Design review of an antibody Fv against CutA

The starting design was an antibody Fv modelled against the divalent-cation tolerance protein CutA, with its heavy chain (HC) and light chain (LC) resting on helices and nearby loops. All structures and outcomes described here were computed from predicted interfaces, and none was measured. Residues are numbered sequentially along each chain, without an antibody numbering scheme.

Target sequence: MSARLVVLCASNSEEEARRIARAVVGKQLAACVNIVPGATSIYRWEGAIEEASEWLLLMKTTAAAYPHLEREIRALHSYSVPEIIALPIERGAESYLSWMDAGTVTGDAT

Starting design: VH: QVQLVQSGAEVKKPGASVKVSCKASGYTFTGYYMHWVRQAPGQGLEWMGYIYPVLGYTKYNEKFKGKATMTSDTSASTAYMELSSLRSDDTAVYYCARRGTLIAALDYWGQGTTVTVSS VL: DIVMTQSPSTLSASVGDRVTITCKASQSISDDLAWYQQKPGKAPKLLISDASSLQSGVPSRFSGSGSGTEFTLTISSLQPDDFATYFCQQYYKPPYTFGQGTKLEIK

In silico complex, binder last:
């Protein structure tokens, strides 16, 4: 069984966040995506402190799917350097983790 | 087996438009990106853009924005690319190609459609 | 845009030779690189994905290596069927650019 991950990704619009979420779930690269509005991002950029409103995506996936998930996000994301980071899921309810495993592995048709 | 079959060669005059079709079979059409690639005579390959049919979402190489319009008909498992305001330098072979999910490269290609623009 | 630069542009070699084609990216593309073979009048054919993964049905004399910015395609013992033009492509982020191509001519 592949290790399980929560992947954090930020988007600058709800439309983009929904597009990414639907694509990665539809391709079974993530079992589920939560989209959380109302994130305030504060960061240094080119010598200044900047602030932006963003949508945070919490993607539930596996280590086996992760490289493909990242590529999919980069295909759809508007940022040239998008926030994409993964955290290991140390524990979870077994039925939910099993559901994640069943929903996150695909093969291509040949 | 996965197969992409494109429409036949086209000869057009400058200023006209052309719509190339790419019919997919052997896989779930809506689940995969369809890319379009151009090859001018004697030249290399040039990425034009993609469509993701399940969402109707497109992304274009900036070079082809306003020239190319990519659409799909999910009920016919067919992708389309329309080229408008044709010029002689639009003469090329146009390929459709599927992007796999686990094999994220362009794993299946159509046979190509030659578009010739001449007066 | 990520610029993909292939070298050499043209390569002449004999049957049995070991040949190497290189592809350099203008910035890191991780392993997101494919190699395609194209014969005259035909569509490109995927040879290698993810820099080193050989596609099913591709002869084992083909291999790919590299990561980040520098990649190679190697043909260990050139055969007559290998006369073709070879392209690399990055798929790290759009636009998904190709190298300019390497024409392999057999002496």
């Amino acid at each position: 069984m592949s290790a399980r991950l929560v992947v954090l990704c930020a988007s600058n619009s709800e439309e983009e966040a929904r597009r990414i979420a639907r694509a990665v779930v539809g391709k079974q690269l993530a079992a589920c995506v939560n989209i959380v509005p109302g994130a305030t991002s504060i960061y240094r950029w080119e010598g200044a402190i900047e602030e932006a409103s963003e949508w945070l995506l919490l993607m539930k996936t596996t280590a086996a799917a992760y490289p493909h998930l990242e590529r999919e996000i980069r295909a759809l994301h508007s940022y040239s350097v998008p926030e994409i980071i993964a955290l290991p899921i140390e524990r979870g309810a077994e039925s939910y983790l099993s559901w994640m495993d069943a929903g996150t592995v695909t093969g291509d048709a040949t | 087996q996965v197969q992409l079959v494109q429409s036949g060669a086209e000869v057009k005059k400058p200023g006209a438009s052309v719509k190339v079709s790419c019919k997919a079979s052997g896989y779930t059409f809506t689940g995969y990106y369809m890319h379009w690639v151009r090859q001018a005579p004697g030249q290399g390959l040039e990425w034009m853009g993609y469509i993701y049919p399940v969402l109707g979402y497109t992304k274009y190489n900036e070079k082809f924005k306003g020239k190319a319009t990519m659409t799909s008909d999910t009920s016919a498992s067919t992708a389309y690319m329309e080229l408008s305001s044709l010029r002689s330098d639009d003469t090329a072979v146009y390929y459709c190609a599927r992007r796999g999910t686990l094999i994220a490269a362009l794993d299946y290609w159509g046979q190509g459609t030659t578009v010739t623009v001449s007066s | 845009d990520i610029v993909m630069t292939q070298s050499p542009s043209t390569l002449s070699a004999s049957v049995g030779d070991r040949v190497t084609i290189t592809c350099k990216a203008s910035q890191s593309i991780s392993d997101d690189l494919a190699w395609y073979q194209q014969k005259p009048g035909k569509a490109p054919k995927l040879l290698i994905s993810d820099a080193s993964s050989l596609q099913s049905g591709v002869p084992s004399r083909f291999s790919g290596s590299g990561s980040g910015t520098e990649f190679t395609l190697t043909i260990s013992s050139l055969q007559p069927d290998d006369f073709a033009t070879y392209f690399c492509q990055q798929y790290y982020k759009p636009p998904y650019t190709f190298g300019q191509g390497t024409k392999l001519e057999i002496k």

The HC CDR2 loop lay against target Arg19, Arg22, Ala23, Lys27 and Leu76, while HC CDR1 and CDR3 reached target Lys27, His68, Glu72 and the C-terminal tail. The LC met target Arg71, Arg74 and Ala75.

In step 1, HC Tyr50Phe was strongly favored by the calculation over the starting design. In CDR2, the tyrosine had hydrogen-bonded to the backbone of target Ala75, which phenylalanine only grazed. The hydroxyl may have cost more to bury than its bond repaid, but the contacts alone did not explain so large a gain. This variant became the current lead.

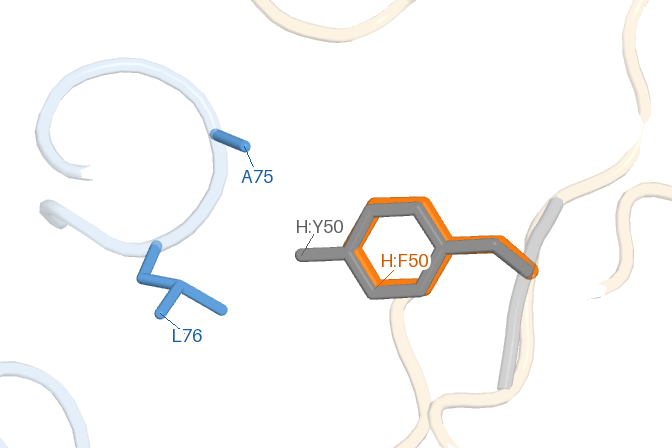
HC Tyr50Phe beside target Ala75 and Leu76, with the old side chain in gray, the new one in orange and target residues in blue. Dashes in these pictures mark polar contacts in a single prediction; the text goes by what most predictions agree on, which may be fewer bonds.

Step 2, HC Leu55Asp, was predicted to boost binding. This CDR2 position exchanged packing against target Arg22 for a salt bridge to target Arg19, suggesting that a carboxylate suited the basic patch better than a hydrocarbon did. The mutation was kept.

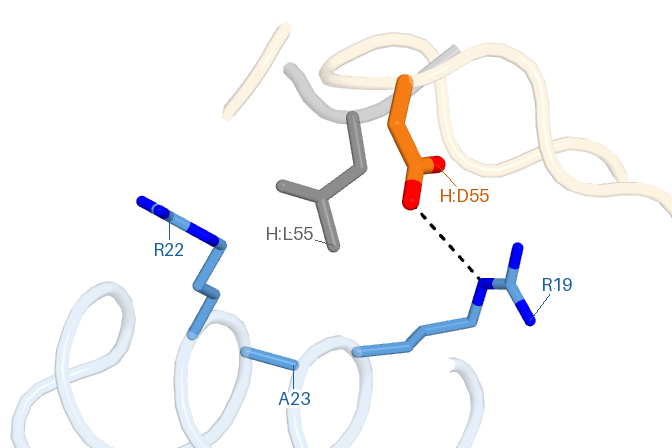
HC Leu55Asp with target Arg19, Arg22 and Ala23.

With LC Pro94Val in step 3, predicted binding was essentially unchanged. The CDR3 proline had rested on target Ala75, whereas valine made no lasting contact, so that packing probably contributed little. The current lead retained proline.

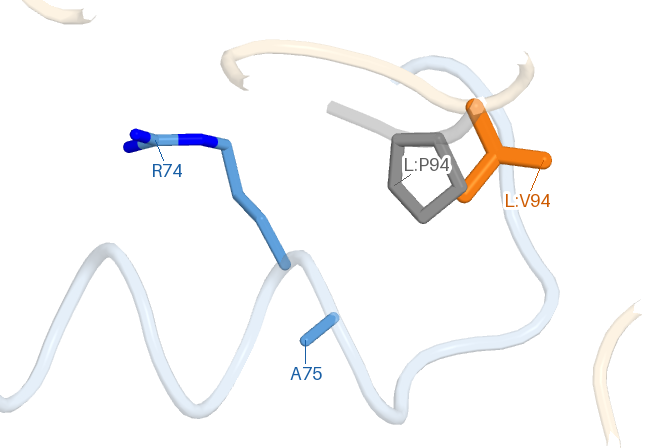
LC Pro94Val near target Arg74 and Ala75.

Step 4 combined HC Gly31Gln with HC Asp55Leu, and predicted binding was reduced. In CDR1, glutamine preserved glycine's backbone hydrogen bond to target Lys27. Leucine lay against target Arg22 and Ala23 but gave up the salt bridge to Arg19. That loss would agree with step 2, although the glutamine's own effect was not isolated. Neither mutation was kept.

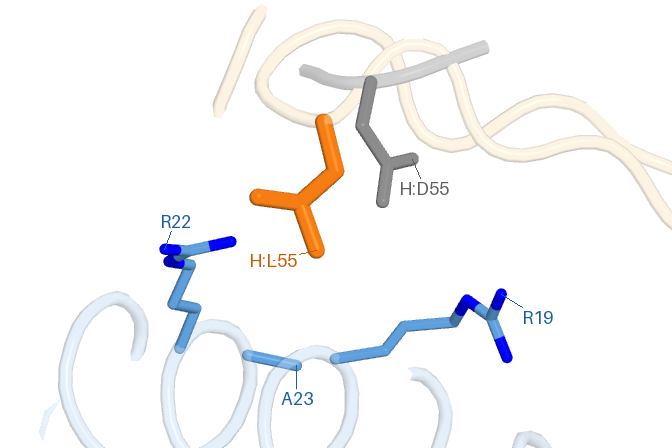
HC Asp55Leu with target Arg19, Arg22 and Ala23.

LC Asp32Leu, in step 5, was strongly disfavored by the calculation and was dropped. The CDR1 aspartate had formed salt bridges with target Arg71 and Arg74, while leucine merely leaned on Arg71. Elsewhere, HC Arg99 gained a salt bridge to target Glu72, and HC Thr101 lost its hydrogen bond to target Lys27. Removing a countercharge from the neighboring arginines was the likeliest cost.

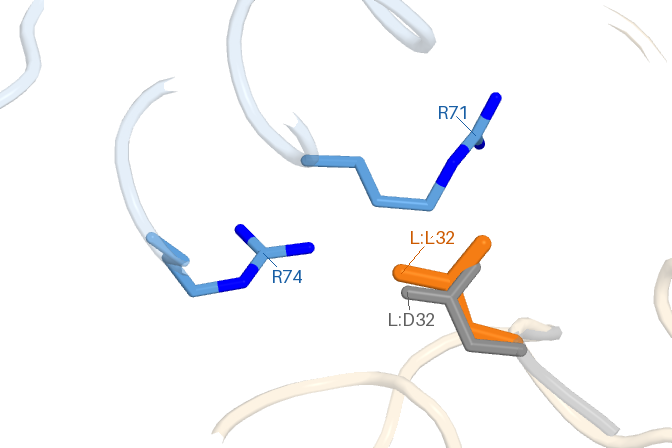
LC Asp32Leu beside target Arg71 and Arg74.

In step 6, HC Arg98Leu was predicted to diminish binding. The arginine, at the base of CDR3, had hydrogen-bonded to the backbone of target Ala109. Leucine, shorter and nonpolar, found no stable partner, and the bond from HC Thr101 to target Lys27 also disappeared. Either loss may have mattered, and arginine stayed.

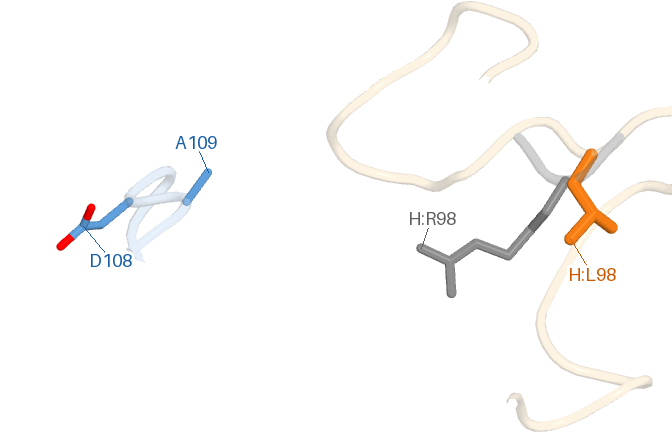
HC Arg98Leu near target Asp108 and Ala109.

Predicted binding was reduced by HC Tyr57Ser in step 7. The CDR2 ring had covered target Arg19 and Leu76, but serine reached only Arg19. HC Phe50 settled against target Ala75, apparently without making up for the lost hydrophobic contact. Tyrosine was retained.

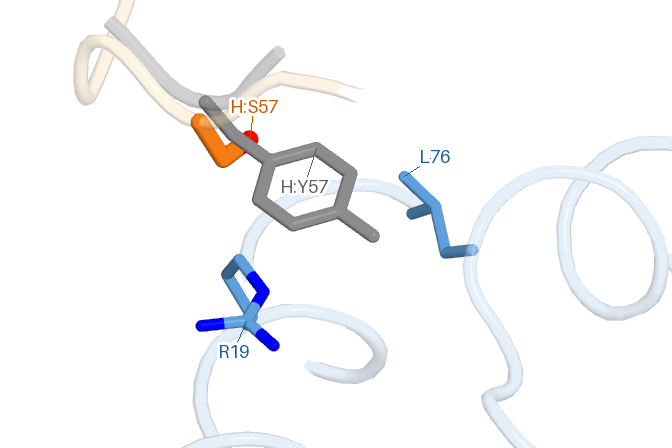
HC Tyr57Ser with target Arg19 and Leu76.

Step 8 paired HC Tyr57Trp with HC Arg99Lys and was disfavored by the calculation. Tryptophan still covered target Arg19 and Leu76. In CDR3, the arginine had sat close to the like-charged target Arg71, which lysine only brushed. HC Tyr32 gained contact with target Ala109, while HC Tyr33 came away from target Leu76. The larger ring may have disturbed its neighbors, but the mutations could not be judged separately, and both were discarded.

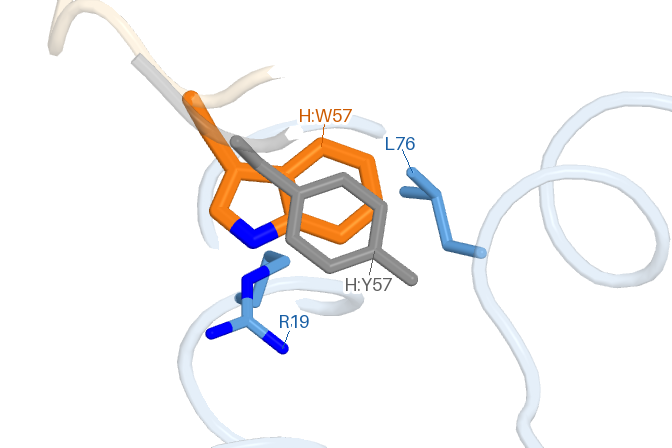
HC Tyr57Trp beside target Arg19 and Leu76.

HC Tyr32Asp and HC Phe50Tyr, in step 9, left predicted binding about level. In CDR1, aspartate lost the tyrosine's packing against target Asp108 and its hydrogen bond to the Ala109 backbone. HC Tyr50 recovered its bond to the target Ala75 backbone, and HC Thr101 lost its bond to target Lys27. Given step 1, a penalty might have been expected, and the contacts did not explain its absence. The current lead stood.

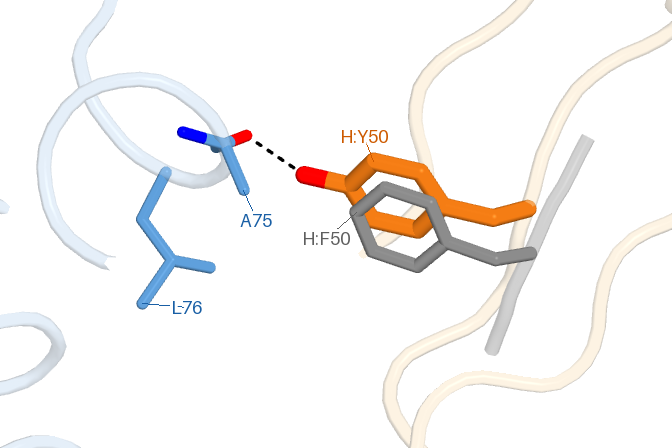
HC Phe50Tyr near target Ala75 and Leu76.

Step 10 introduced LC Asp32Trp and LC Lys93Leu, which together were predicted to diminish binding sharply. Tryptophan spread over target Glu70, Arg71 and Arg74 in place of the aspartate's salt bridges. In CDR3, leucine rested on target Ser80, which lysine had scarcely reached. LC Tyr92 traded its backbone hydrogen bond to target Arg74 for a side-chain one, LC Pro94 left target Ala75, and HC Arg99 no longer crowded target Arg71. As in step 5, packing seemed a poor substitute for charge, though the leucine may have shared the blame. Neither was carried forward.

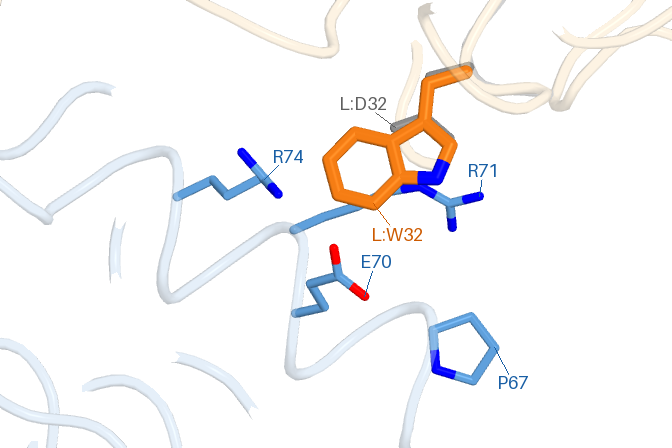
LC Asp32Trp among target Pro67, Glu70, Arg71 and Arg74.

Step 11 introduced HC Tyr57Phe and LC Lys93Gly, and predicted binding was improved. Phenylalanine preserved the ring contacts with target Arg19 and Leu76. Glycine lost the lysine's marginal contact with target Ser80, and LC Pro94 came off target Ala75. The contacts offered no clear reason for the gain, and neither mutation could be credited alone. Both entered the current lead.

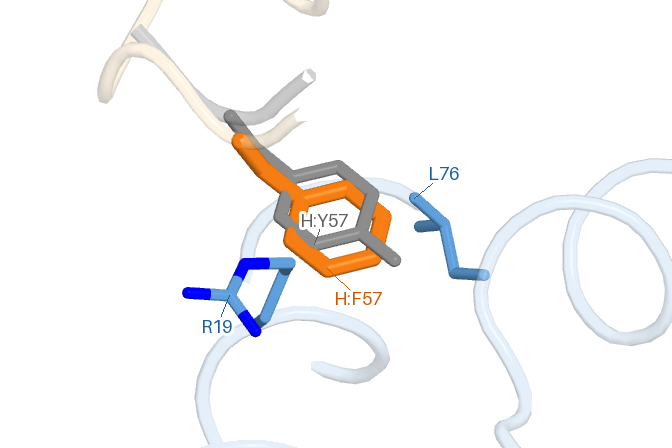
HC Tyr57Phe with target Arg19 and Leu76.

In step 12, HC Phe50Leu was disfavored by the calculation. Phenylalanine's faint contact with target Ala75 vanished, while HC Thr101 gained packing against target Lys27. The ring might have helped support the surrounding binder loops, since its direct contact seemed too slight to explain the result. Phenylalanine remained.

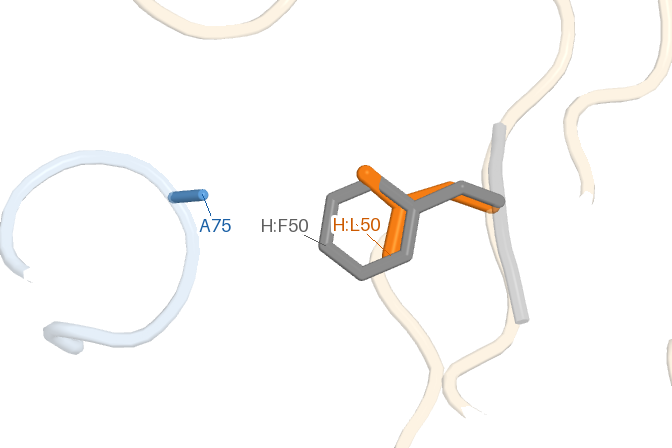
HC Phe50Leu beside target Ala75.

With HC Phe57Gln and LC Asp50Gln in step 13, predicted binding was reduced. HC Gln57 kept contact with target Arg19 but lost Leu76. In LC CDR2, a salt bridge to target Arg71 gave way to a hydrogen bond from the neutral amide. Either change was a plausible cost, and the pair was set aside.

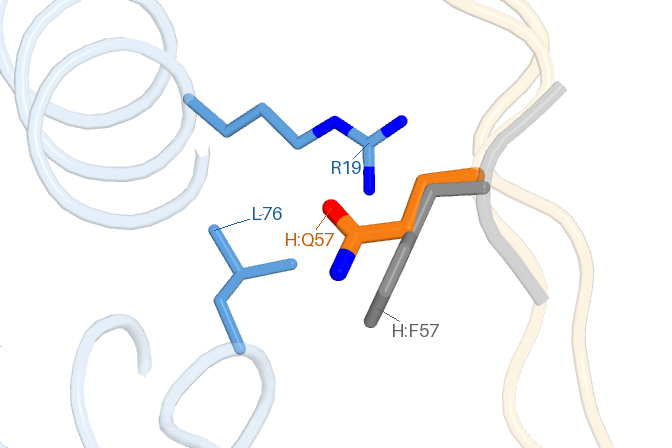
HC Phe57Gln near target Arg19 and Leu76.

HC Phe57Glu, in step 14, was predicted to diminish binding greatly and was not kept. Glutamate stayed against target Arg19 and formed a salt bridge with it, but lost Leu76, while HC Tyr52 lost contact with target Ala23. Although an acid had helped at HC position 55, this position appeared to need a nonpolar surface over target Leu76 more than an added charge pair.

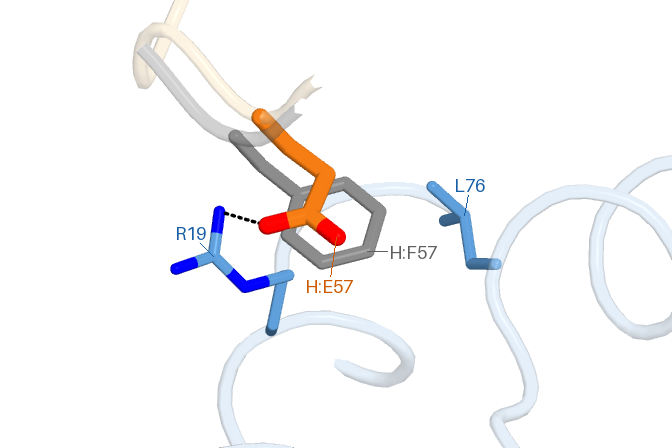
HC Phe57Glu with target Arg19 and Leu76.

Step 15, HC Thr101Gln, made no appreciable difference to predicted binding. In CDR3, glutamine kept the hydrogen bond to target Lys27 and lay against it, but lost threonine's contact with Leu29 and its backbone bond to His68. HC Arg99 gained a salt bridge to target Glu72 while nearing the like-charged Lys27, and HC Tyr52 came off that lysine. These changes may have cancelled out. Threonine stayed.

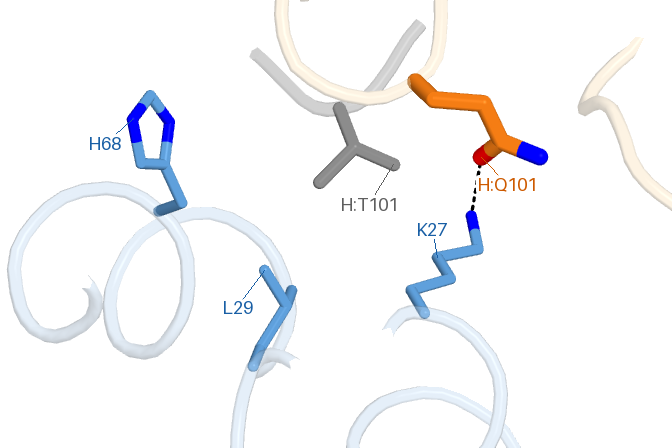
HC Thr101Gln among target Lys27, Leu29 and His68.

In step 16, HC Lys59Leu was heavily disfavored by the calculation. The CDR2 lysine had hydrogen-bonded to the backbone of target Ala75 and His77, whereas leucine hardly reached Ala75. Carbonyls exposed at the end of a helix are good partners for an ammonium group, which probably explained the preference. Lysine was retained.

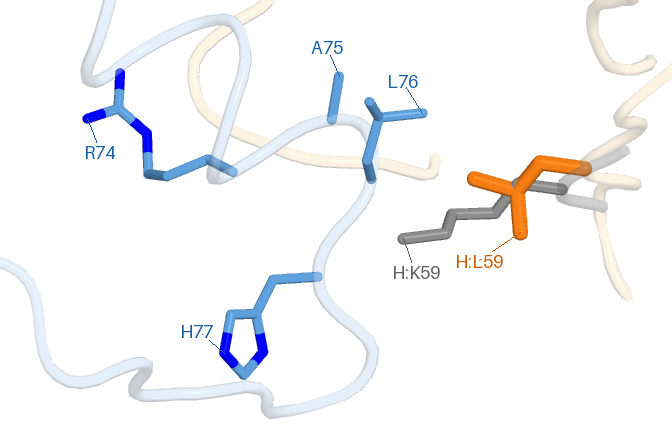
HC Lys59Leu beside target Arg74, Ala75, Leu76 and His77.

The best design overall came from step 11 and carried HC Tyr50Phe, HC Leu55Asp, HC Tyr57Phe and LC Lys93Gly. Its predicted binding was much improved over the start, with moderate confidence in the modelled interface.

Final design: VH: QVQLVQSGAEVKKPGASVKVSCKASGYTFTGYYMHWVRQAPGQGLEWMGFIYPVDGFTKYNEKFKGKATMTSDTSASTAYMELSSLRSDDTAVYYCARRGTLIAALDYWGQGTTVTVSS VL: DIVMTQSPSTLSASVGDRVTITCKASQSISDDLAWYQQKPGKAPKLLISDASSLQSGVPSRFSGSGSGTEFTLTISSLQPDDFATYFCQQYYGPPYTFGQGTKLEIK

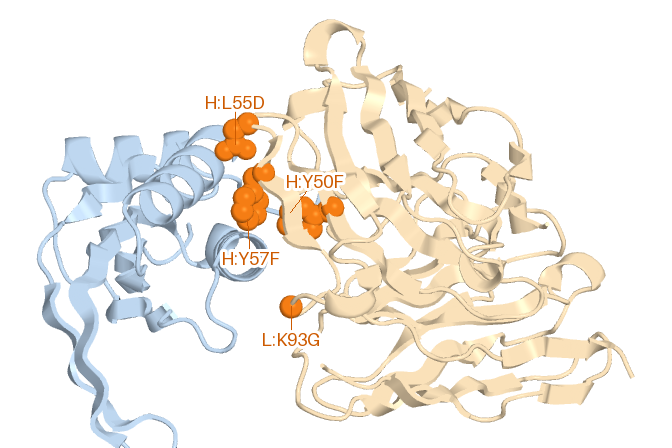
The whole final complex, with the target in pale blue, the binder in pale orange and the side chains that differ from the start as orange spheres.

Against this face of CutA, the predictions favored acidic side chains facing the arginines: LC Asp32 at target Arg71 and Arg74, HC Asp55 at target Arg19 and, less certainly, LC Asp50 at target Arg71. They also favored HC Lys59 as a donor to the target backbone, arginine at HC position 98, and a phenylalanine or tyrosine ring at HC position 57 spanning target Arg19 and Leu76. Phenylalanine was preferred at HC position 50 in single mutations, although step 9 suggested that this depended on context. HC Tyr33, Tyr52 and Leu102 and LC Tyr91 and Tyr92 also lined the final interface but were never varied, while LC position 94 and HC position 101 each tolerated the substitution tried. The changes to avoid, by these predictions, were hydrophobic replacements for LC Asp32, HC Lys59 or HC Arg98, and small polar or acidic side chains at HC position 57, even when they offered a new salt bridge.